Binder designs against 5-carboxymethyl-2-hydroxymuconate isomerase

The target is 5-carboxymethyl-2-hydroxymuconate isomerase from Acinetobacter.

Target sequence: MPHIHLEYSDQLQALEMKPLLSRINRTLVENGLFGNASDIKSRAICQQDYVIGLDESAQAYVHAKISILKGRSTALKQEISRTVLEVLQDYLPPQNELTLQLCVEILEMDPDIYSKAIIHP

Starting minibinder sequence: LRLLIATLQRQIRQLQRELAAAVETLAQRQRENAAGAERREARSGGGPLSRPDRREARRDEAELQRVQRHWQDVAFRLRARQTMLRRAEAALAA

In silico complex, binder last:
Amino acid sequence: MPHIHLEYSDQLQALEMKPLLSRINRTLVENGLFGNASDIKSRAICQQDYVIGLDESAQAYVHAKISILKGRSTALKQEISRTVLEVLQDYLPPQNELTLQLCVEILEMDPDIYSKAIIHP
Amino acid sequence: LRLLIATLQRQIRQLQRELAAAVETLAQRQRENAAGAERREARSGGGPLSRPDRREARRDEAELQRVQRHWQDVAFRLRARQTMLRRAEAALAA
């Protein structure tokens, strides 16, 4: 942990998502929100089939799901979600005639049923 | 510390002006690229673009990406300074 899943609508597919993911991980570590950078696994997926509300035109979205173990305070969870939202806001440029919705969600995992191992070279 | 705060405030005001200019440049480039794409579509009649038109489209896209990266740079630098200012102000109040 943590696991970060970005999904985004395909109007954004021309934007480079690996630099965005790298910036998210770096900012989280630099702000002291996670202790070990190698534990953060981030990925992005482009959605081609989606509907935003009732309006078929001129909207796009990014949804970030951040899965962390239970036990952090509400204030710390709020800081994590705000930090990721700010990175999204700074990376995703405004686009003419396109409303972009940015959403960040904290998901909590039970440490008693989360399993991890490392295979070393 | 009070000197650092004053310096950061000055840098933030400058970066805010730079961000406003970058947003205007980005909006203008987006309009130009859209107009260029519309003209190329009209020339092709819905068919494949000519070789010169494909080169023009690639050049326009590269310029848009350059302008987007500049906007990103200013936005990141502004946020970094705002974070430094908040931290410096908290340290002064402690």

All structures and binding outcomes here are computed predictions, with no measurements behind them.

1. What does R69L, in helix 2 of the starting binder, do? It is predicted to weaken binding greatly. Binder R69 forms a salt bridge with E16 in a target loop, and with leucine there the binder cannot be placed reliably. Losing the charge pair is a likely cause, since leucine offers a carboxylate no partner. The starting design remains the running best.

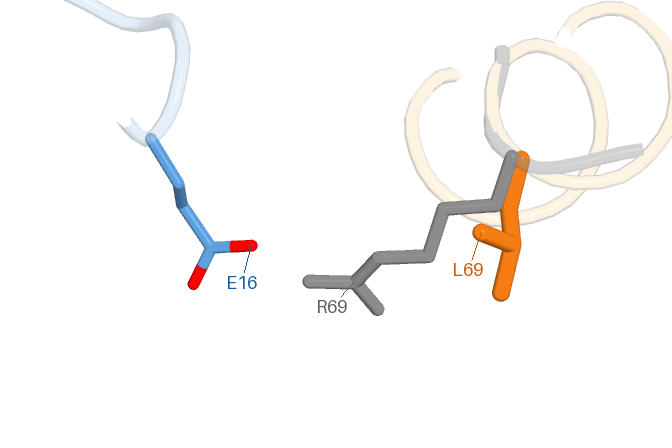
R69L overlaid on the earlier design's pose, with the old side chain gray, the new one orange and target E16 blue. Each close-up shows one of several predicted models, with close polar atoms joined by dashes; a bond that most other predictions lack is treated as absent in the text.

2. How does a design with F76Q, also in helix 2, fare? Predicted affinity falls sharply, and the edit is dropped. Binder F76 lies against target R23, D90 and Y91, whereas the glutamine design has no dependable pose. A broad ring probably covers this helical surface better than a smaller, polar amide can.

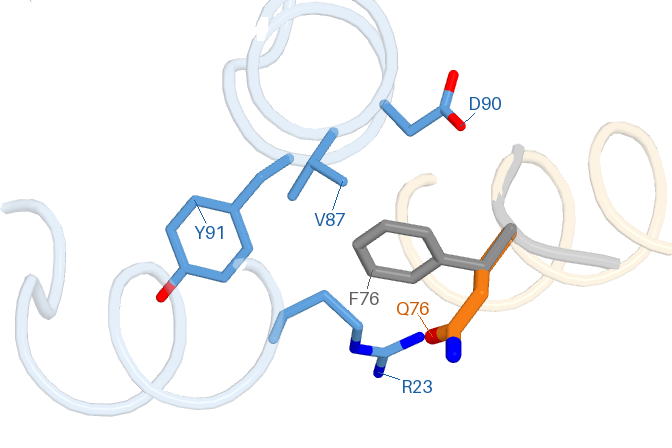
F76Q on the earlier design's pose, beside target R23, V87, D90 and Y91.

3. What follows from W71S in helix 2? Binding is predicted to weaken severely, so tryptophan stays. Binder W71 spans target D90, Y91, L92, P93 and P94, where a helix runs into a loop. With serine, the modelled complex is uncertain. So small a side chain presumably leaves most of that surface uncovered.

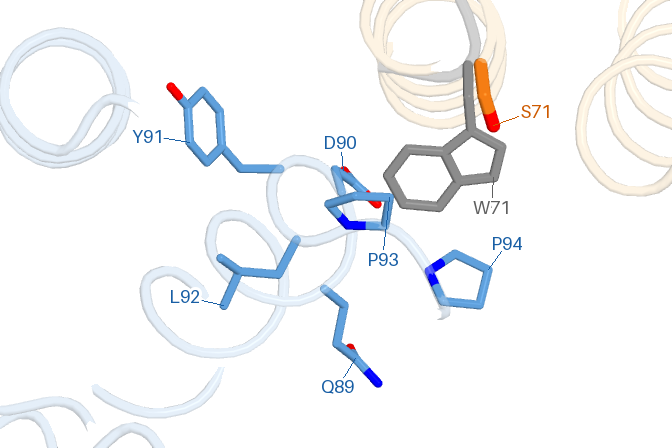
W71S on the earlier design's pose, along target Q89 to P94.

4. What is the effect of Q72K at the next binder position? Predicted affinity falls far below that of the running best. Binder Q72 rests against target Y91 and hydrogen-bonds to its backbone, while the lysine design finds no clear placement. Lysine can donate hydrogen bonds, but its charge and geometry may suit this site less well than a neutral amide. Q72 is kept.

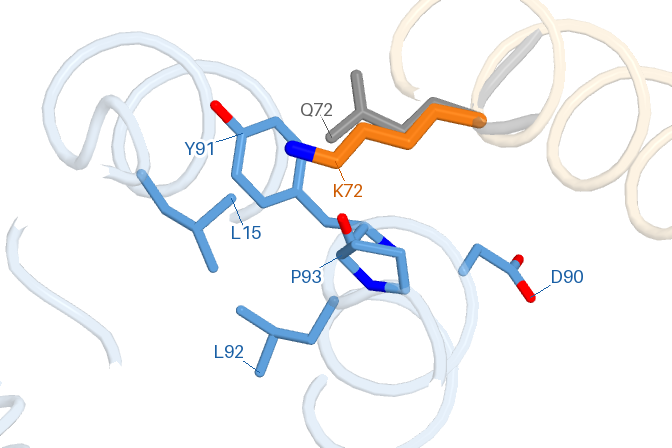
Q72K on the earlier design's pose, near target L15 and D90 to P93.

5. In helix 1, how does L26V affect the design? It is predicted to weaken binding markedly and is set aside. Binder L26 touches the ring of target P94, and no trustworthy pose emerges with valine. Although still nonpolar, valine is shorter and less favorable in a helix, and either difference could matter.

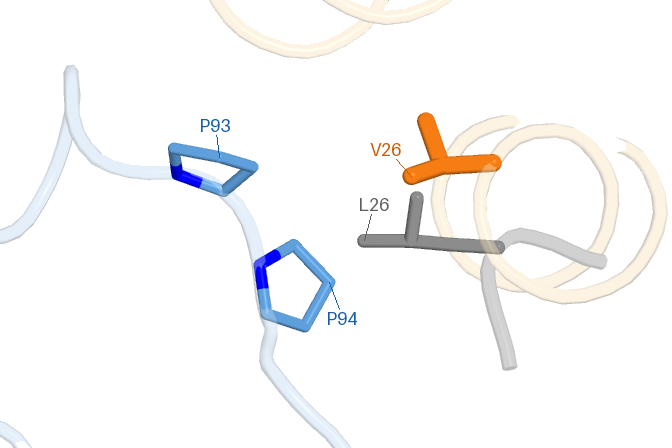
L26V beside target P93 and P94.

6. What happens with L26R at the same position? Predicted affinity falls steeply, leaving the starting design as the running best. Leucine's contact with target P94 gives way to a complex too uncertain to interpret. Arginine has ample length but carries a charge, so this design and the valine one together suggest that both reach and nonpolar character count here.

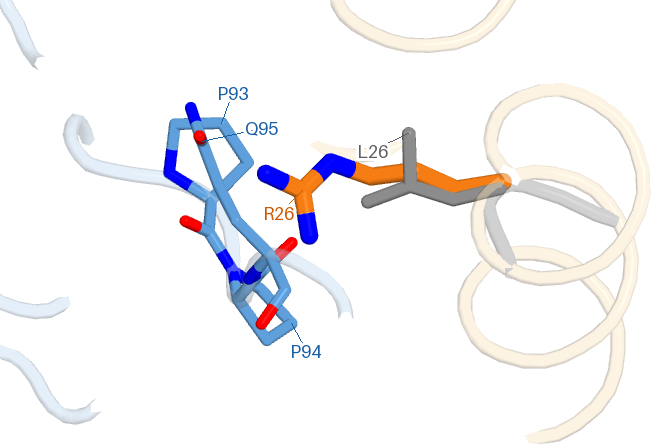
L26R on the earlier design's pose, with target P93, P94 and Q95.

7. How does A27L, one step along helix 1, compare? It is predicted to strengthen binding greatly. Binder A27 uses its backbone to hydrogen-bond to target N96. Leucine keeps that bond and adds packing against target Q95 and N96. Nearby, binder R31 gains a hydrogen bond to N96, while binder Q30 stops packing against it. The larger side chain probably fills space beside the loop that alanine leaves open. This design becomes the running best.

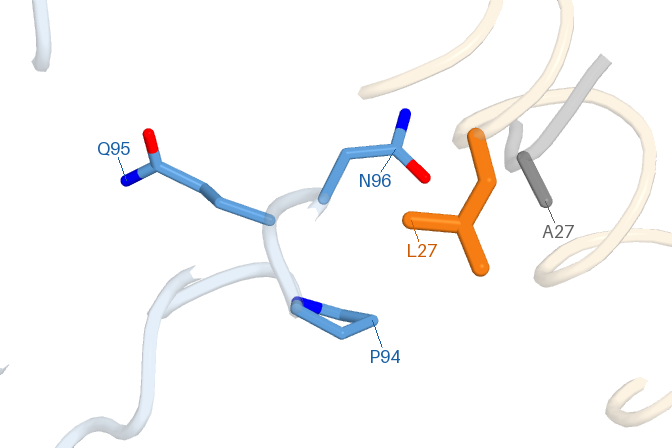
A27L next to target P94, Q95 and N96.

8. What comes of pairing V23T in helix 1 with A75S in helix 2? Predicted affinity rises, and both edits join A27L in the running best. Binder V23 sits against target P94, which threonine only grazes. Binder S75 retains alanine's packing on target D90 and adds hydrogen bonds to its backbone and side chain. Meanwhile, binder L27 takes over contact with target P94 from binder L26 and leaves target Q95. The serine hydroxyl is a plausible contributor, but the paired edits cannot be credited separately.

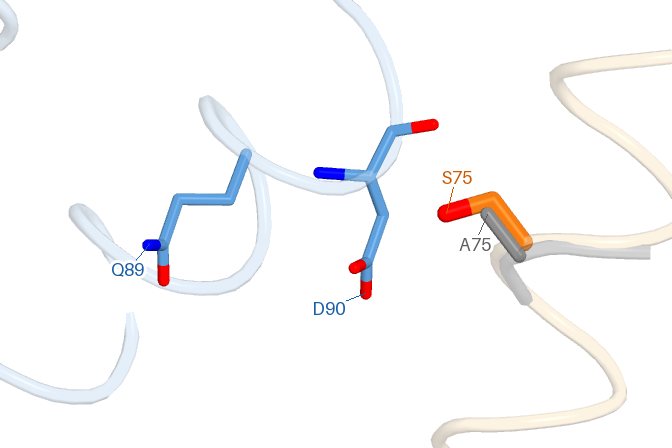
A75S with target Q89 and D90.

9. What does R79P in helix 2 do? Binding is predicted to weaken greatly, so arginine is retained. Binder R79 packs against target E86 and D90 and forms salt bridges with them. Proline hardly reaches D90, and binder S75 loses its bond to that residue's side chain. The cost probably reflects the missing positive charge, perhaps compounded by proline's tendency to disrupt helices.

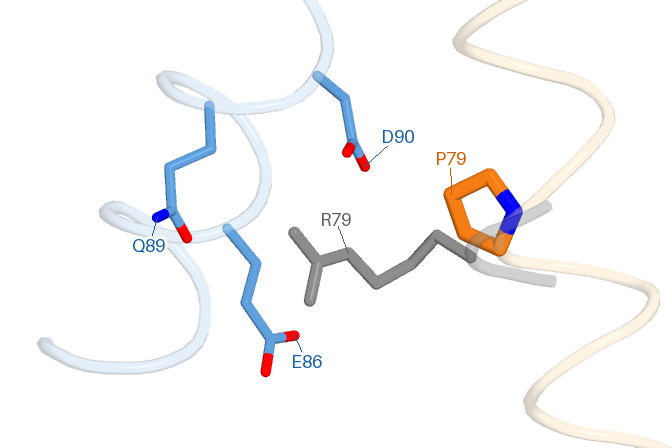
R79P facing target E86, Q89 and D90.

10. How does the design respond to Q16E in the binder's helix 1? Predicted affinity is about the same, and the running best stands. Neither glutamine nor glutamate makes lasting contact with the target from this position, which likely explains why the added charge matters little.

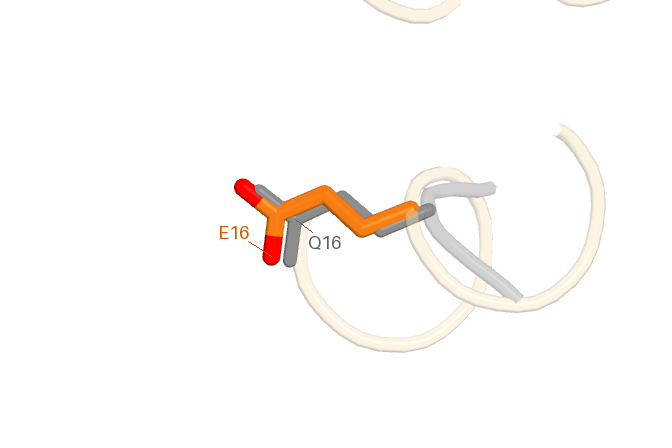
The binder edit Q16E, with no target residue near enough to draw.

11. What is the result of Q30M in helix 1? It is predicted to weaken binding and is not carried forward. Binder Q30 hydrogen-bonds to the backbone of target P94 and N96. Methionine instead lies against target Q95, and binder L27 loses contact with P94. The side chains are similar in size, but the new packing apparently cannot replace the amide's bonds to the loop backbone.

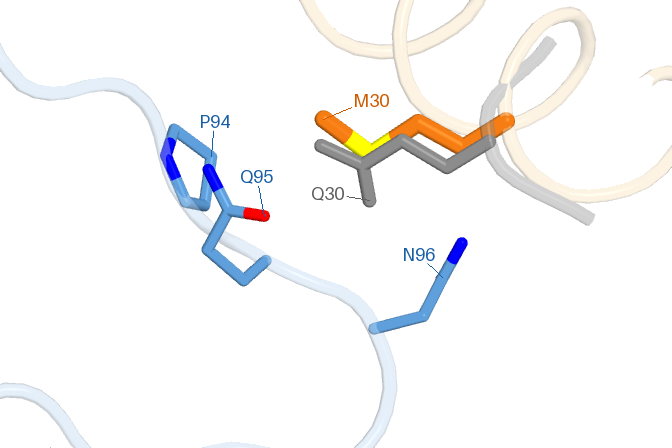
Q30M alongside target P94, Q95 and N96.

12. How do S75A and F76K act together in helix 2? Predicted affinity falls sharply, and neither edit is kept. Binder A75 still touches target D90 but lacks serine's hydrogen bonds to it. Binder K76 merely brushes D90, where phenylalanine covers target R23, D90 and Y91. Either loss could contribute, and placing a lysine near an aspartate evidently does not guarantee a salt bridge.

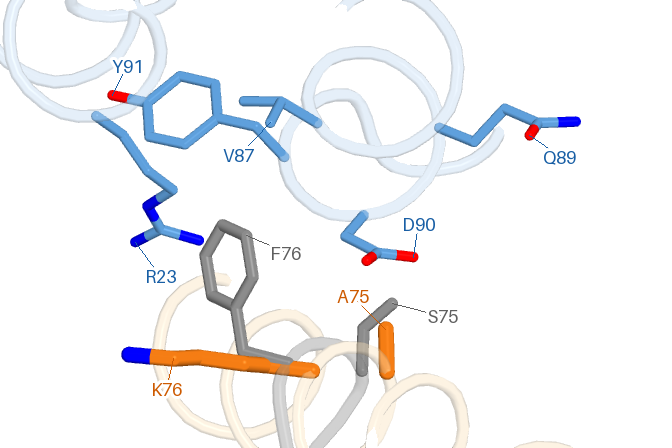
S75A and F76K among target R23, V87, Q89, D90 and Y91.

13. What does W71I in helix 2 bring? It is predicted to weaken binding severely, and the running best is unchanged. Tryptophan's broad contact from target D90 to P94 has no reliably modelled counterpart in this design. Since serine also fares poorly here, the site seems to need a large, flat ring, with hydrophobicity alone being insufficient.

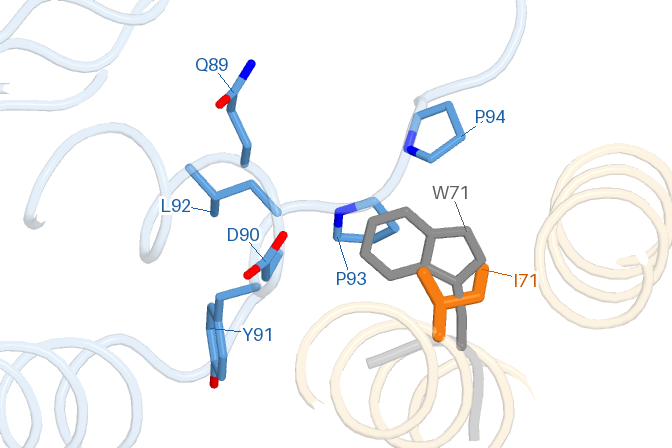
W71I on the earlier design's pose, along target Q89 to P94.

14. Where does a design with L26F in helix 1 and F76H in helix 2 stand? Its predicted affinity falls far below that of the running best, and both edits are dropped. Binder L26 now rests on target P93, as does its replacement. Binder H76, however, only skims target R23 and D90 and lacks phenylalanine's packing on Y91. Helix 1 contacts also shift: binder T23 settles against target P94, while binder L27 and Q30 trade contacts with P94 for ones with target Q95. The loss at position 76 fits the F76Q result, though L26F may share responsibility.

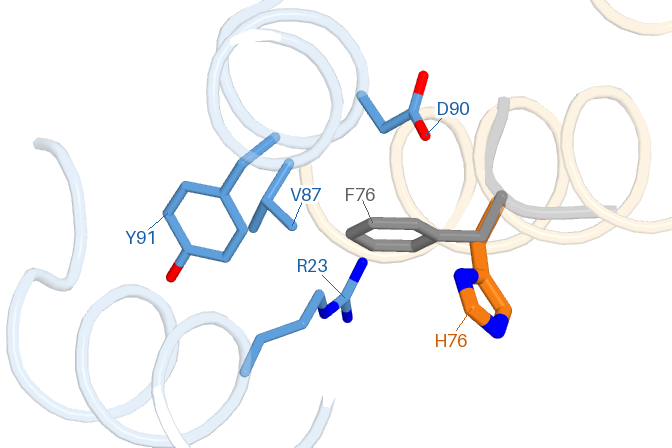
F76H near target R23, V87, D90 and Y91.

15. What happens when F76R and R79N are combined in helix 2? Binding is predicted to weaken greatly, so neither is adopted. In the running best, binder F76 covers target R23, D90 and Y91, and binder R79 pairs with target E86 and D90. The edited binder has no convincing pose. Arginine at 76 apparently cannot make up for removing both the ring there and the charge at 79, although the individual costs are unknown.

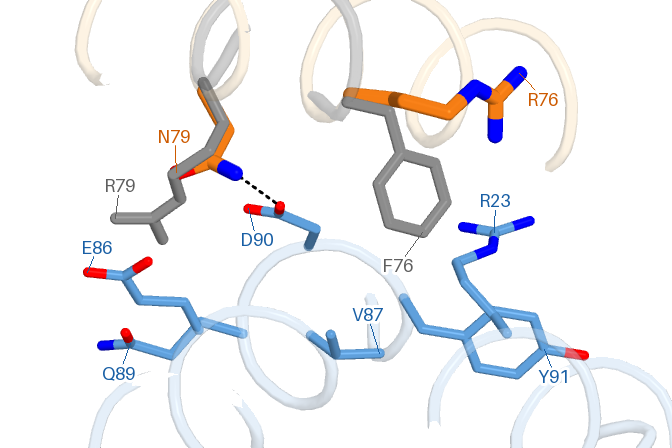
F76R and R79N on the earlier design's pose, with target R23, E86, D90 and Y91 among the residues drawn.

16. What about L27E in helix 1 with Q68N in helix 2? Predicted affinity falls, and the running best holds. Binder L27 packs against target P94 and N96, whereas glutamate scarcely meets P94. Binder R31 also loses packing on N96, and binder S75 its bond to the target D90 side chain. In return, binder N68 lies against target L15, which glutamine only grazes, and binder R69 regains its salt bridge to target E16. Losses around position 27 may outweigh these gains, but neither edit is tested alone.

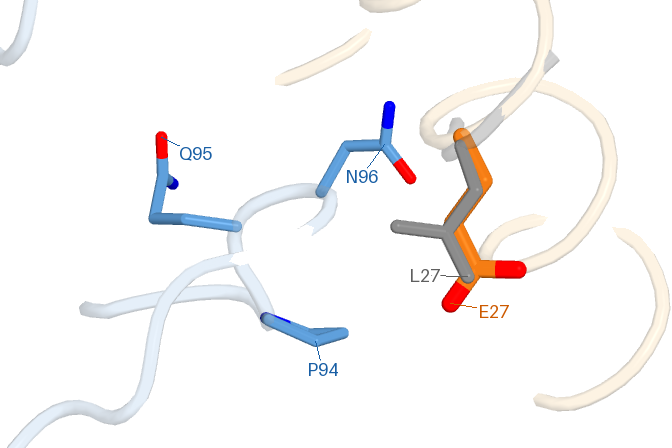
L27E beside target P94, Q95 and N96.

17. How does A6R, near the beginning of helix 1, affect binding? Predicted affinity is essentially unchanged, and the edit is left out. Neither residue makes steady contact with the target. Binder Q68 picks up packing on target L15, but this distant shift brings no evident benefit.

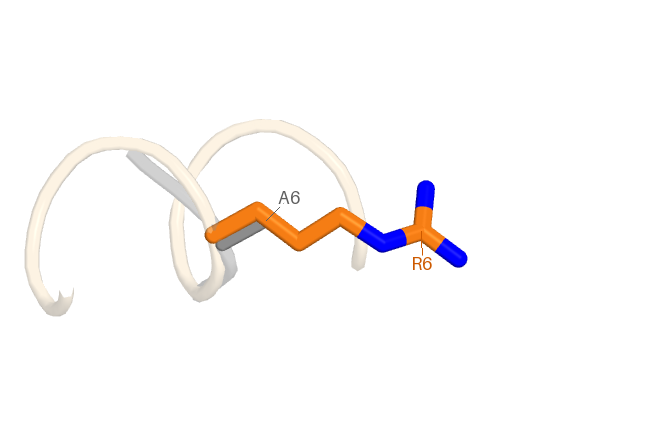
A6R, with no target residue close enough to show.

18. What does E61L in helix 2 do? It is predicted to strengthen binding, making this design the running best. Binder E61 has only glancing contact with target A14, while leucine packs against it. Binder Q65 gains contact with target E16, binder Q68 hydrogen-bonds to the A14 backbone, and binder R69 recovers its salt bridge with E16. Binder S75 loses its bond to the target D90 side chain. Leucine probably suits alanine's methyl group better than a carboxylate does, and may help seat the helix along this loop.

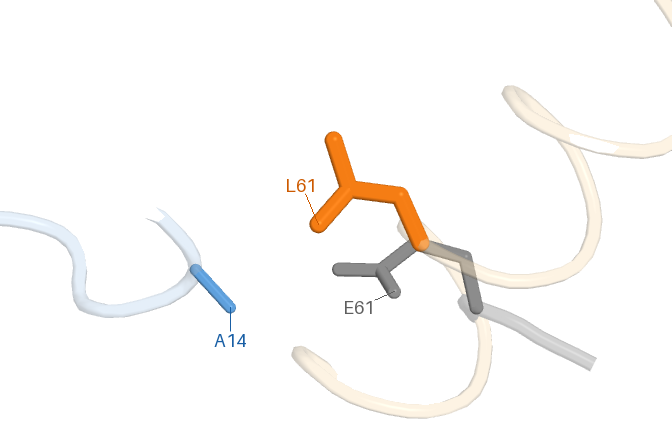
E61L next to target A14.

The best design overall is design 18, which carries V23T, A27L, E61L and A75S and is predicted to bind far more strongly than the start, with a confidently modelled interface.

Final sequence: LRLLIATLQRQIRQLQRELAAATETLLQRQRENAAGAERREARSGGGPLSRPDRREARRDLAELQRVQRHWQDVSFRLRARQTMLRRAEAALAA

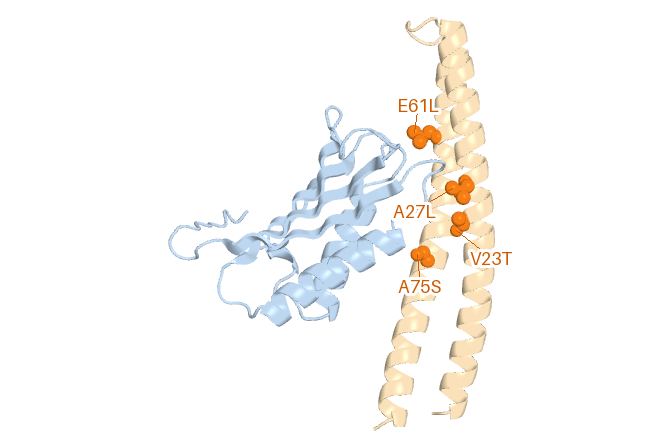
The whole final complex, with the target pale blue, the binder pale orange and side chains that differ from the start as orange spheres.

The predictions favor a binder that covers target D90 to P94 with large aromatic side chains: W71 across that stretch, and F76 against target R23, D90 and Y91. Around them, they favor an amide at binder 72 for the target Y91 backbone and arginine at binder 79 for target E86 and D90. Serine at binder 75 fits beside D90, though its predicted benefit is seen only together with V23T.

Along the target loop from P93 to N96, the preferred binder residues are leucines at 26 and 27 for packing and glutamine at 30 for bonds to the backbone, supported by R31. At target A14 to E16, the predictions favor a nonpolar side chain at binder 61, polar contacts from binder Q65 and Q68, and a positive charge at binder 69.

They argue against replacing the binder's W71 or F76 with smaller or more polar residues, shortening L26, adding charge at 26 or 72 and possibly 27, trading Q30 or R69 for nonpolar residues, and putting proline at 79. The edits tried at binder 6 and 16, which lack steady target contact, make little predicted difference.